Interviewer: What is the target?

Designer: NAD(P)H dehydrogenase (quinone) from Burkholderiales, possibly just one domain of it.

Interviewer: The target sequence is: MPFPTVARLLDVEEEQRKILAADAVILLFPLWWFSMPAIMNGWIDRVWAFGLAYGYKGAGNAYRYGESGFAVKRALLAVSVGGPADDYSFRGINGPLEQMLFHITHGTLFFPGMQVISTFAVYETV

And the starting design, a 66-residue minibinder, is: QRRVPVILFIRISPDRTVEIYMTRRDDPDDDEARRRIRRHIREALRIVARYLGVPAEELMRRPRIL

Predicted complex (target, then binder):
């Protein structure tokens, strides 16, 4: 029986309730391969799509997530980086960290209406 | 060294009580990740407190982690 990998038991509606009730969200992650880890991407793929695209999920539900979306919420990235800060500076060998994360801060978080207040990094984590 | 991603949701109740929820609880070995990111959490909360207009010590005193 071929089918997609059985996902971890993620209750998408419960996660959506948490983010909708929140005034701020902090994404804490290690920088893996210059981005967030796959499991966090997967969480966003499932949670964002439902909260943004399904404002009208059927009779009686009155989902208005798109209208009340993620607006007015604040977001912050807290990223741990294994290497030294100089590697991620303007002229660092890996490139500027802020540019590396732009698809998250401007795309993933800003597009649905959040205000990204900061990106915070800790370098040289073991 | 395993680092586990976490999403924190911060809610300020009308009485200014801070509630913090987490998205991930499927790994009992998270204690190591918590120890390594403890400085992250404190500093991140200070930044959020400034932007939300609440005293940072309110966020730090006894956040409810549910």
């Amino acid at each position: 029986m071929p089918f997609p990998t059985v996902a971890r038991l993620l209750d998408v509606e419960e996660e959506q309730r948490k983010i909708l009730a929140a005034d701020a969200v902090i994404l804490l992650f290690p920088l893996w391969w210059f981005s967030m880890p796959a499991i966090m991407n997967g969480w966003i793929d499932r949670v964002w799509a439902f909260g943004l695209a399904y404002g009208y999920k059927g009779a009686g539900n009155a989902y208005r997530y798109g209208e009340s979306g993620f607006a007015v919420k604040r977001a912050l990235l807290a990223v741990s980086v294994g290497g030294p800060a100089d590697d991620y500076s303007f002229r660092g060998i890996n490139g500027p960290l802020e540019q590396m994360l732009f698809h998250i801060t401007h795309g993933t978080l800003f597009f649905p209406g959040m205000q990204v207040i900061s990106t915070f990094a800790v370098y040289e984590t073991v | 060294q395993r680092r586990v991603p976490v999403i924190l949701f911060i809610r300020i109740s009308p009485d200014r009580t801070v509630e913090i929820y987490m998205t991930r609880r499927d790994d009992p070995d998270d204690d190591e990740a918590r120890r390594r990111i403890r400085r992250h959490i404190r500093e991140a909360l200070r930044i959020v407190a400034r932007y939300l207009g609440v005293p940072a010590e309110e966020l730090m005193r006894r956040p409810r982690i549910l």

Where does it sit?

Designer: Along a largely hydrophobic sheet. The binder's first strand pairs with the target strand running from D23 to L28, and its side chains reach the target's M40 and W43. The binder's helix lies across the target's I26, L76 and F120. Every structure here is computed, and every verdict on binding is a prediction from a modeled interface, not a measurement.

Interviewer: Take that design as the reference. How does the binder swap V4Y look for binding?

Designer: Promising: predicted binding improves, and this candidate becomes the reference. The valine, in the loop before the first strand, has no steady target contact, and the tyrosine only grazes the target's L28. Elsewhere, the binder's Y21, H40 and I41 gain contacts with the target's K18, A78 and L28, respectively, so the benefit may be indirect.

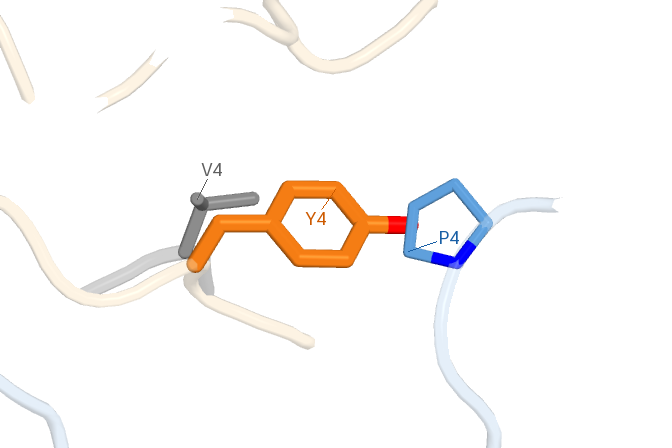
V4Y near the target's P4, with the old side chain gray, the new one orange and target residues blue. Dashes in these pictures mark polar contacts in a single prediction; only those that persist from model to model count as bonds in the text.

Interviewer: Is H40M bad news for binding?

Designer: No, the prediction is good news, and it is carried forward. This helix position touches the target's L28, A78, V79, S80, F120 and V122 with either side chain. Flexible, nonpolar methionine probably suits that greasy patch better than a polar ring. The binder's T23 also gains a hydrogen bond to the target's K18, though its I41 loses the target's L28.

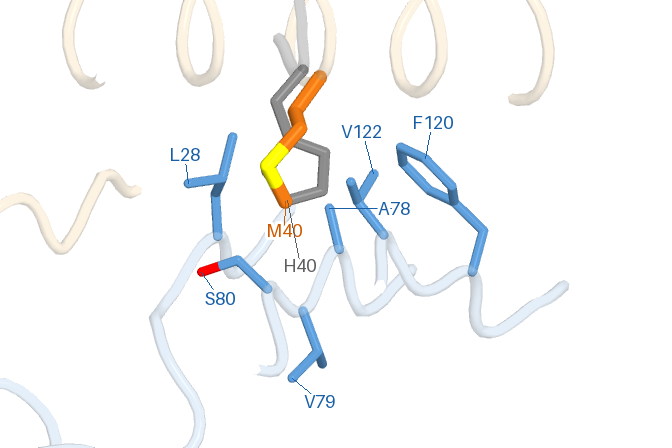
H40M with the target's L28, A78, V79, S80, F120 and V122.

Interviewer: Does I7V+I12V strengthen the binder's hold?

Designer: No, predicted binding stays roughly where it was, and so does the reference. Both swaps shorten first-strand side chains. V7 keeps the target's L27 and W43 but loses its M40. Position 12 still hydrogen-bonds to the target's D23 through its backbone, which valine can do as well as isoleucine.

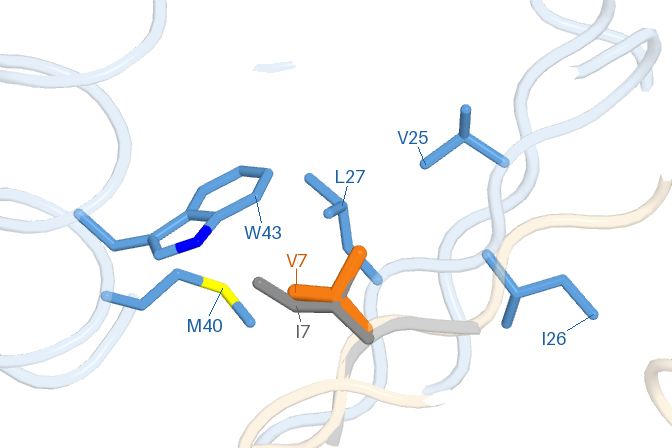
I7V with the target's V25, I26, L27, M40 and W43.

Interviewer: With R3H, would you expect a stronger or weaker binder?

Designer: Neither; it is predicted to be comparable, so R3 stays. That loop arginine only brushes the target's W32, whereas histidine meets its F29 and P30 and hydrogen-bonds to its S80. But the binder's T23 loses contacts with the target's E15 and K18, which may offset the gain.

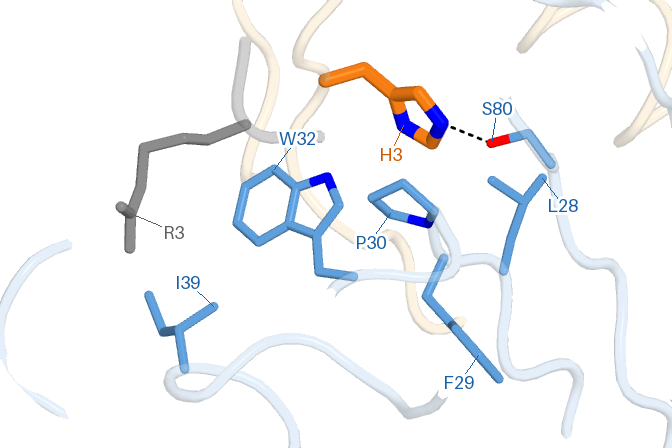
R3H with the target's L28, F29, P30, W32, I39 and S80.

Interviewer: Would P5V+E43R bind more weakly than the reference, or more strongly?

Designer: More strongly, by the prediction, and this becomes the reference. In the first strand, V5 keeps proline's contacts with the target's P37 and M40 and adds I39. Valine also generally suits a strand better than proline. In the helix, R43 rests against the target's F120, as glutamate did. The binder's R3 and A44 pick up the target's P37 and L76, respectively. Since the swaps come together, neither can take the credit alone.

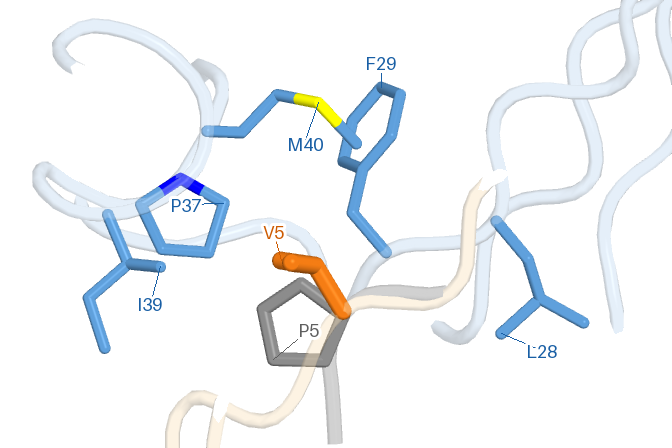
P5V with the target's L28, F29, P37, I39 and M40.

Interviewer: How does R43Q look?

Designer: Unremarkable, with predicted binding unchanged, so R43 stays. Glutamine also leans on the target's F120, although the binder's A44 loses the target's L76. Glutamate, arginine and glutamine all make the F120 contact, and this result suggests that a positive charge isn't needed.

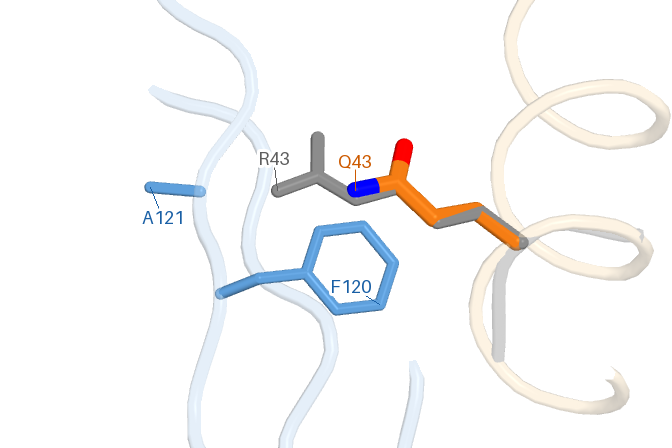
R43Q with the target's F120 and A121.

Interviewer: Does V6P+I10V spell trouble?

Designer: Yes, predicted binding is worse, and the candidate is dropped. The binder's V6 has a backbone hydrogen bond with the target's L28; proline loses it and just skims the target's P30. The pose shifts, and position 10 pairs with the target's I26 instead of D23 and A24. Proline has no backbone NH and may disrupt the pairing, but neither swap is tested alone.

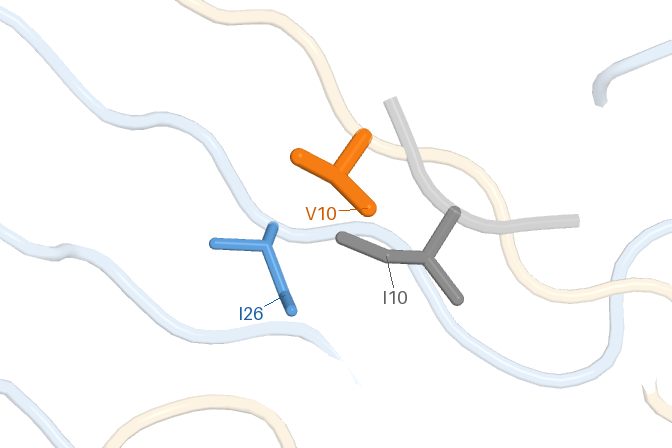
I10V with the target's I26, the old binder laid onto the new pose.

Interviewer: Does R34Q tighten the grip?

Designer: No, computed binding hardly moves, and the reference stands. Neither side chain at this helix position makes steady contact with the target, so removing the charge seems to matter little.

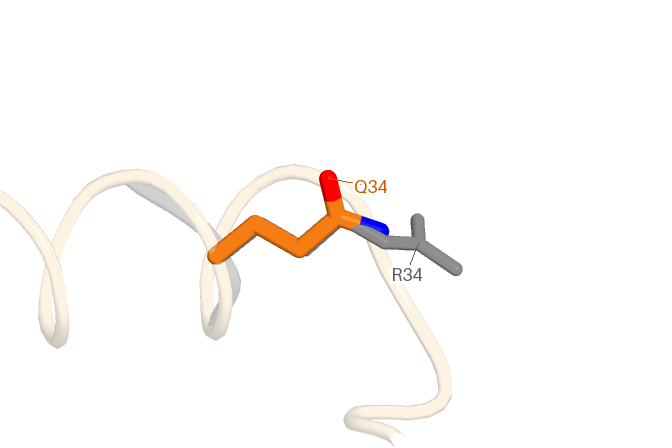
R34Q, with no target residue close enough to draw.

Interviewer: And I7V on its own: a stronger or weaker binder?

Designer: Neither; the prediction is much as before, and I7 stays. This time valine keeps the target's L27, M40 and W43, though the binder's V48 loses the target's L76. A slightly smaller hydrophobic side chain appears sufficient here.

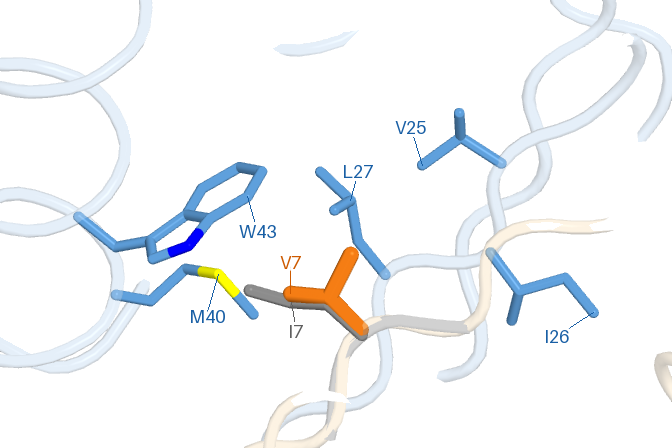
I7V with the target's V25, I26, L27, M40 and W43.

Interviewer: Would Y51E fall below the reference or rise above it?

Designer: Probably neither; predicted binding is roughly equal, so it isn't kept. The helix tyrosine lies against the target's I117 and hydrogen-bonds to its backbone. Glutamate keeps touching I117 and trades that bond for a salt bridge with the target's R74. Meanwhile, the binder's R3 and V48 lose the target's P37 and L76, respectively. The gains and losses may simply balance.

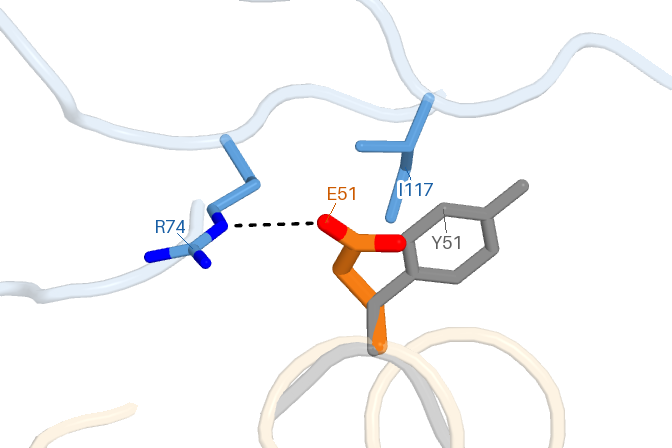
Y51E with the target's R74 and I117.

Interviewer: What is the outlook for V5I+I10D?

Designer: Very poor; predicted binding deteriorates sharply, and the reference stands. The binder's I10 pairs with the target's D23 and A24 and nestles against A24 and I26. Aspartate loses all that, touches the target's A21 and sits near the like charge of D23. The pose shifts, with I5 leaving the target's P37, I39 and M40 and replacing the binder's V6 as the backbone partner of the target's L28. A charge in a hydrophobic spot is a plausible cause, but V5I may contribute.

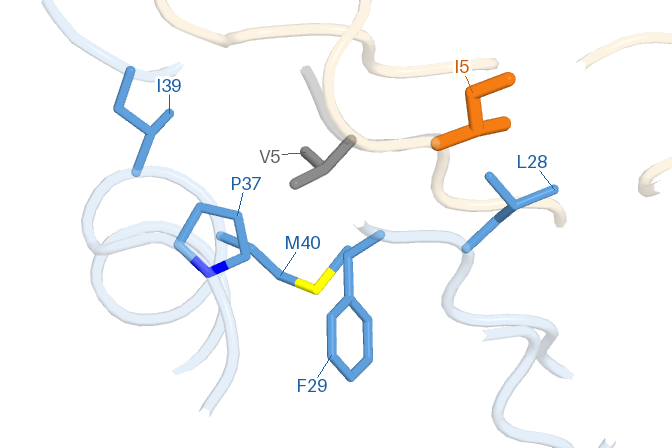
V5I with the target's L28, F29, P37, I39 and M40.

Interviewer: Is I10A+A44M bad news?

Designer: Yes, predicted binding is far worse, and both swaps are discarded. A10 keeps the backbone bonds but loses side-chain contact with the target's A24 and I26. In the helix, M44 still touches the target's I26 and F120 but trades L76 for A78. The binder's M40 loses the target's A78 and V79, and its I37 loses the target's L28. A hollow at position 10, crowding at 44, or both could explain it.

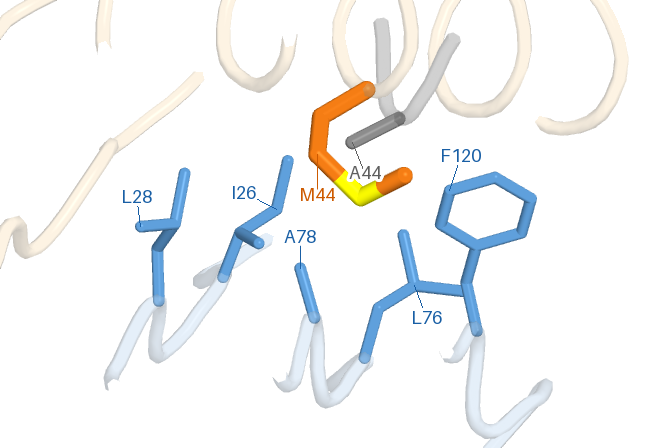
A44M with the target's I26, L28, L76, A78 and F120.

Interviewer: Does Q1D strengthen binding?

Designer: No, it is predicted to stay about level, so Q1 remains. That terminal glutamine only grazes the target's W32 and V126, and aspartate makes no steady contact. There seems little to lose.

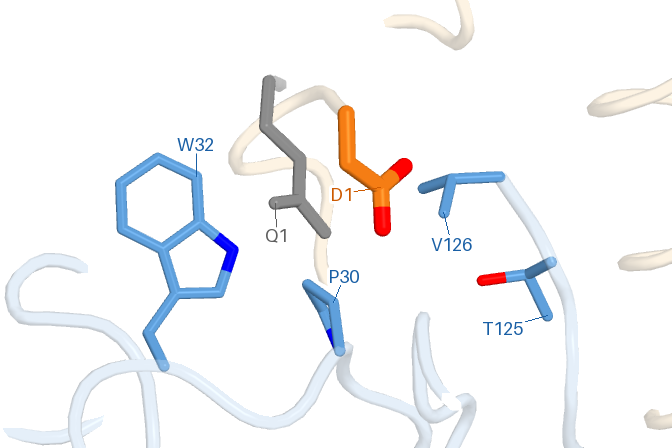
Q1D with the target's P30, W32, T125 and V126.

Interviewer: If Y4F+I41L were made, would you expect a stronger or weaker binder?

Designer: Neither; the predictions are comparable, and the reference is unchanged. F4 brushes the target's L28, F29 and P30 as tyrosine does, losing only a faint touch on S80. In the helix, L41 sits more firmly against the target's L28 than isoleucine does. The tyrosine hydroxyl looks dispensable, unless the two swaps offset each other.

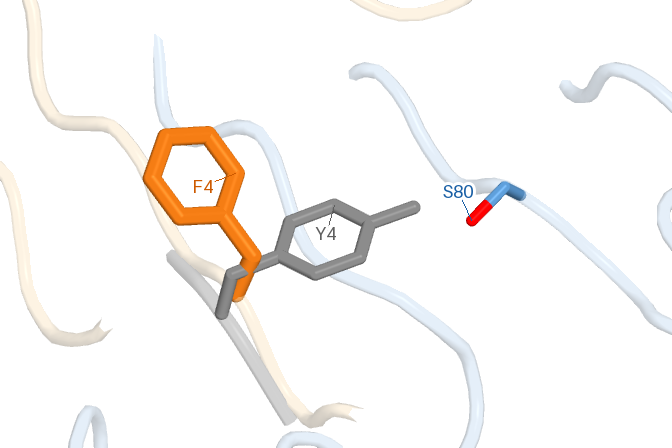
Y4F with the target's S80.

Interviewer: Would Q1I+R11L be weaker than the reference, or stronger?

Designer: Weaker, the prediction says, so it is set aside. I1 loses glutamine's faint contacts. In the first strand, R11 touches the target's A21, whereas leucine meets its K18 and V25. The pose shifts: the binder's L8 now pairs with the target's L28, and its R3 and V5 lose the target's P37. Leucine may draw the strand out of register by seeking a hydrophobic surface, though its effect isn't isolated.

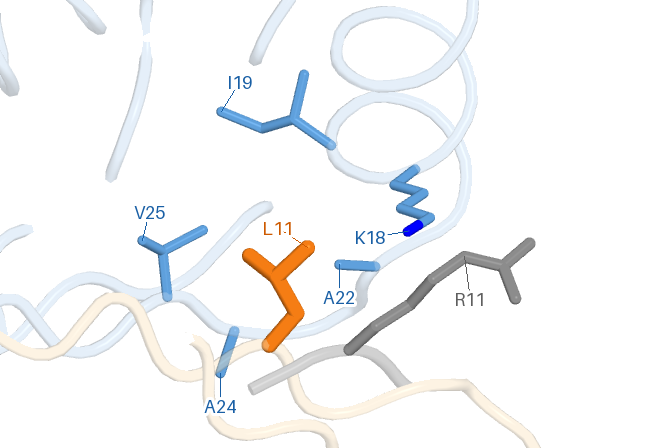
R11L with the target's K18, I19, A22, A24 and V25, the old binder laid onto the new pose.

Interviewer: How does R3Y+L66I look?

Designer: Unremarkable: computed binding is about the same, and neither swap is kept. Y3 retains arginine's contacts with the target's W32 and P37 and adds I39. At the binder's far end, isoleucine skims the target's E14 and K18 just as leucine does. The added contact brings no evident benefit.

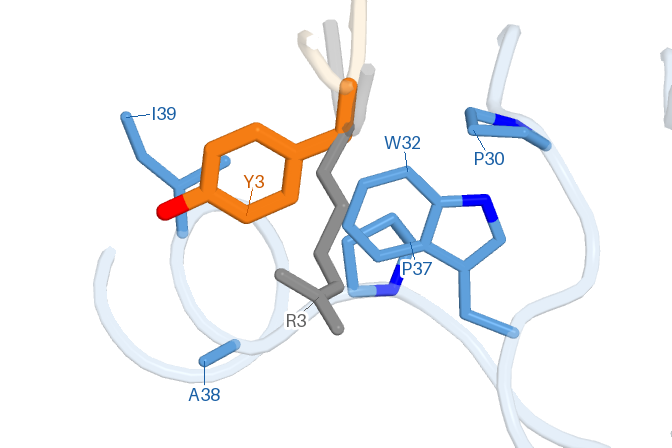
R3Y with the target's P30, W32, P37, A38 and I39.

Interviewer: Does I41V+L66Q hurt?

Designer: No, the prediction is neither good nor bad, and the reference holds. V41 grazes the target's L28 as isoleucine does, while Q66 gives up leucine's light touch on the target's E14 and K18. Both positions appear peripheral.

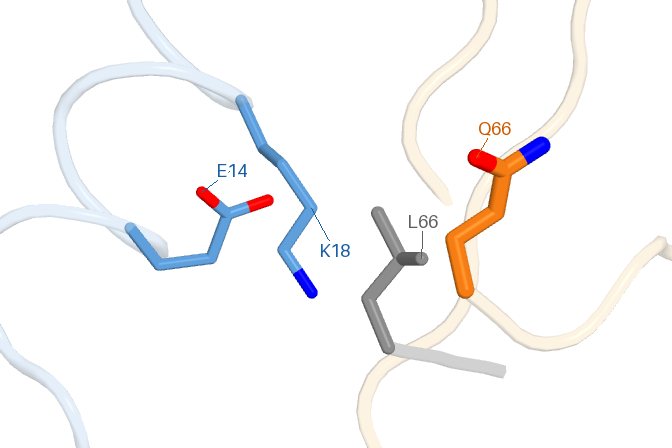
L66Q with the target's E14 and K18.

Interviewer: Does Y51I improve the hold?

Designer: No, predicted binding stays roughly where it was, so Y51 stays. Isoleucine keeps the contact with the target's I117 but cannot hydrogen-bond to its backbone. Like Y51E, this suggests the bond is not essential.

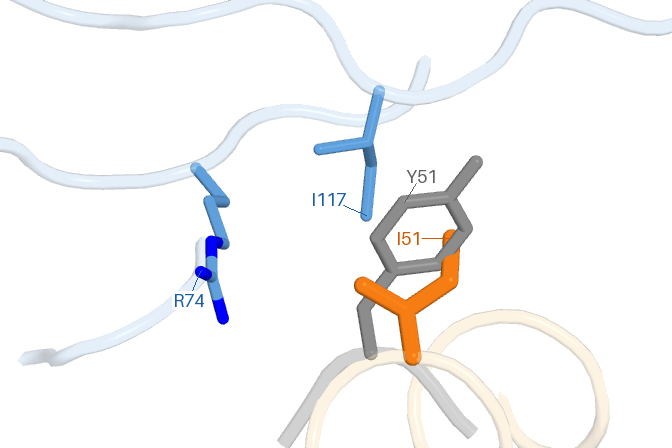
Y51I with the target's R74 and I117.

Interviewer: Which design is best overall?

Designer: The one carrying V4Y+P5V+H40M+E43R. It is predicted to bind far better than the start, with a confidently modeled interface.

Its sequence is: QRRYVVILFIRISPDRTVEIYMTRRDDPDDDEARRRIRRMIRRALRIVARYLGVPAEELMRRPRIL

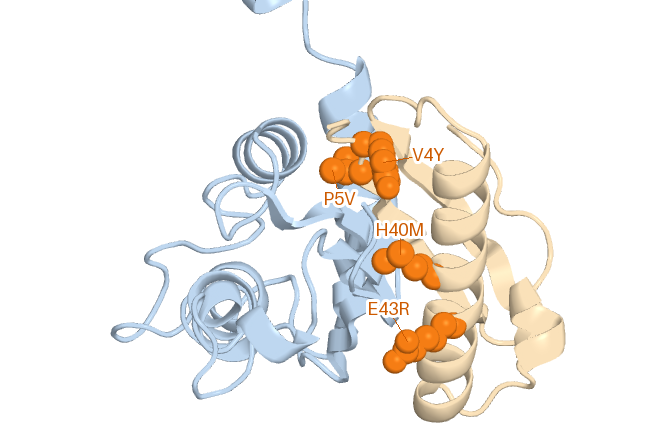
The final complex, with the target pale blue, the binder pale orange and side chains that differ from the start as orange spheres.

Interviewer: So what does this target want from a binder?

Designer: The predictions favor a strand held in register, with the backbones of binder positions 6, 8, 10 and 12 bonded along the target's D23 to L28. Hydrophobic side chains accompany it: binder V5 by the target's P37, isoleucine or valine at 7 and phenylalanine at 9 by the target's W43, and binder L8 and I10 over the target's I26.

On the binder's helix, they favor methionine over histidine at 40, with A44, I47 and V48 covering the target's L76 and, between them, I26 and F120. An aromatic residue at binder position 4 is favored too, for reasons the contacts leave unclear. Binder positions 3, 34, 41, 43, 51 and 66 tolerate the alternatives tried.

The changes to avoid are those that disturb the strand pairing or the packing beside it. The suspects are proline at binder position 6, a small or acidic residue at 10, leucine at 11 and bulk at 44, though each appears only alongside another swap.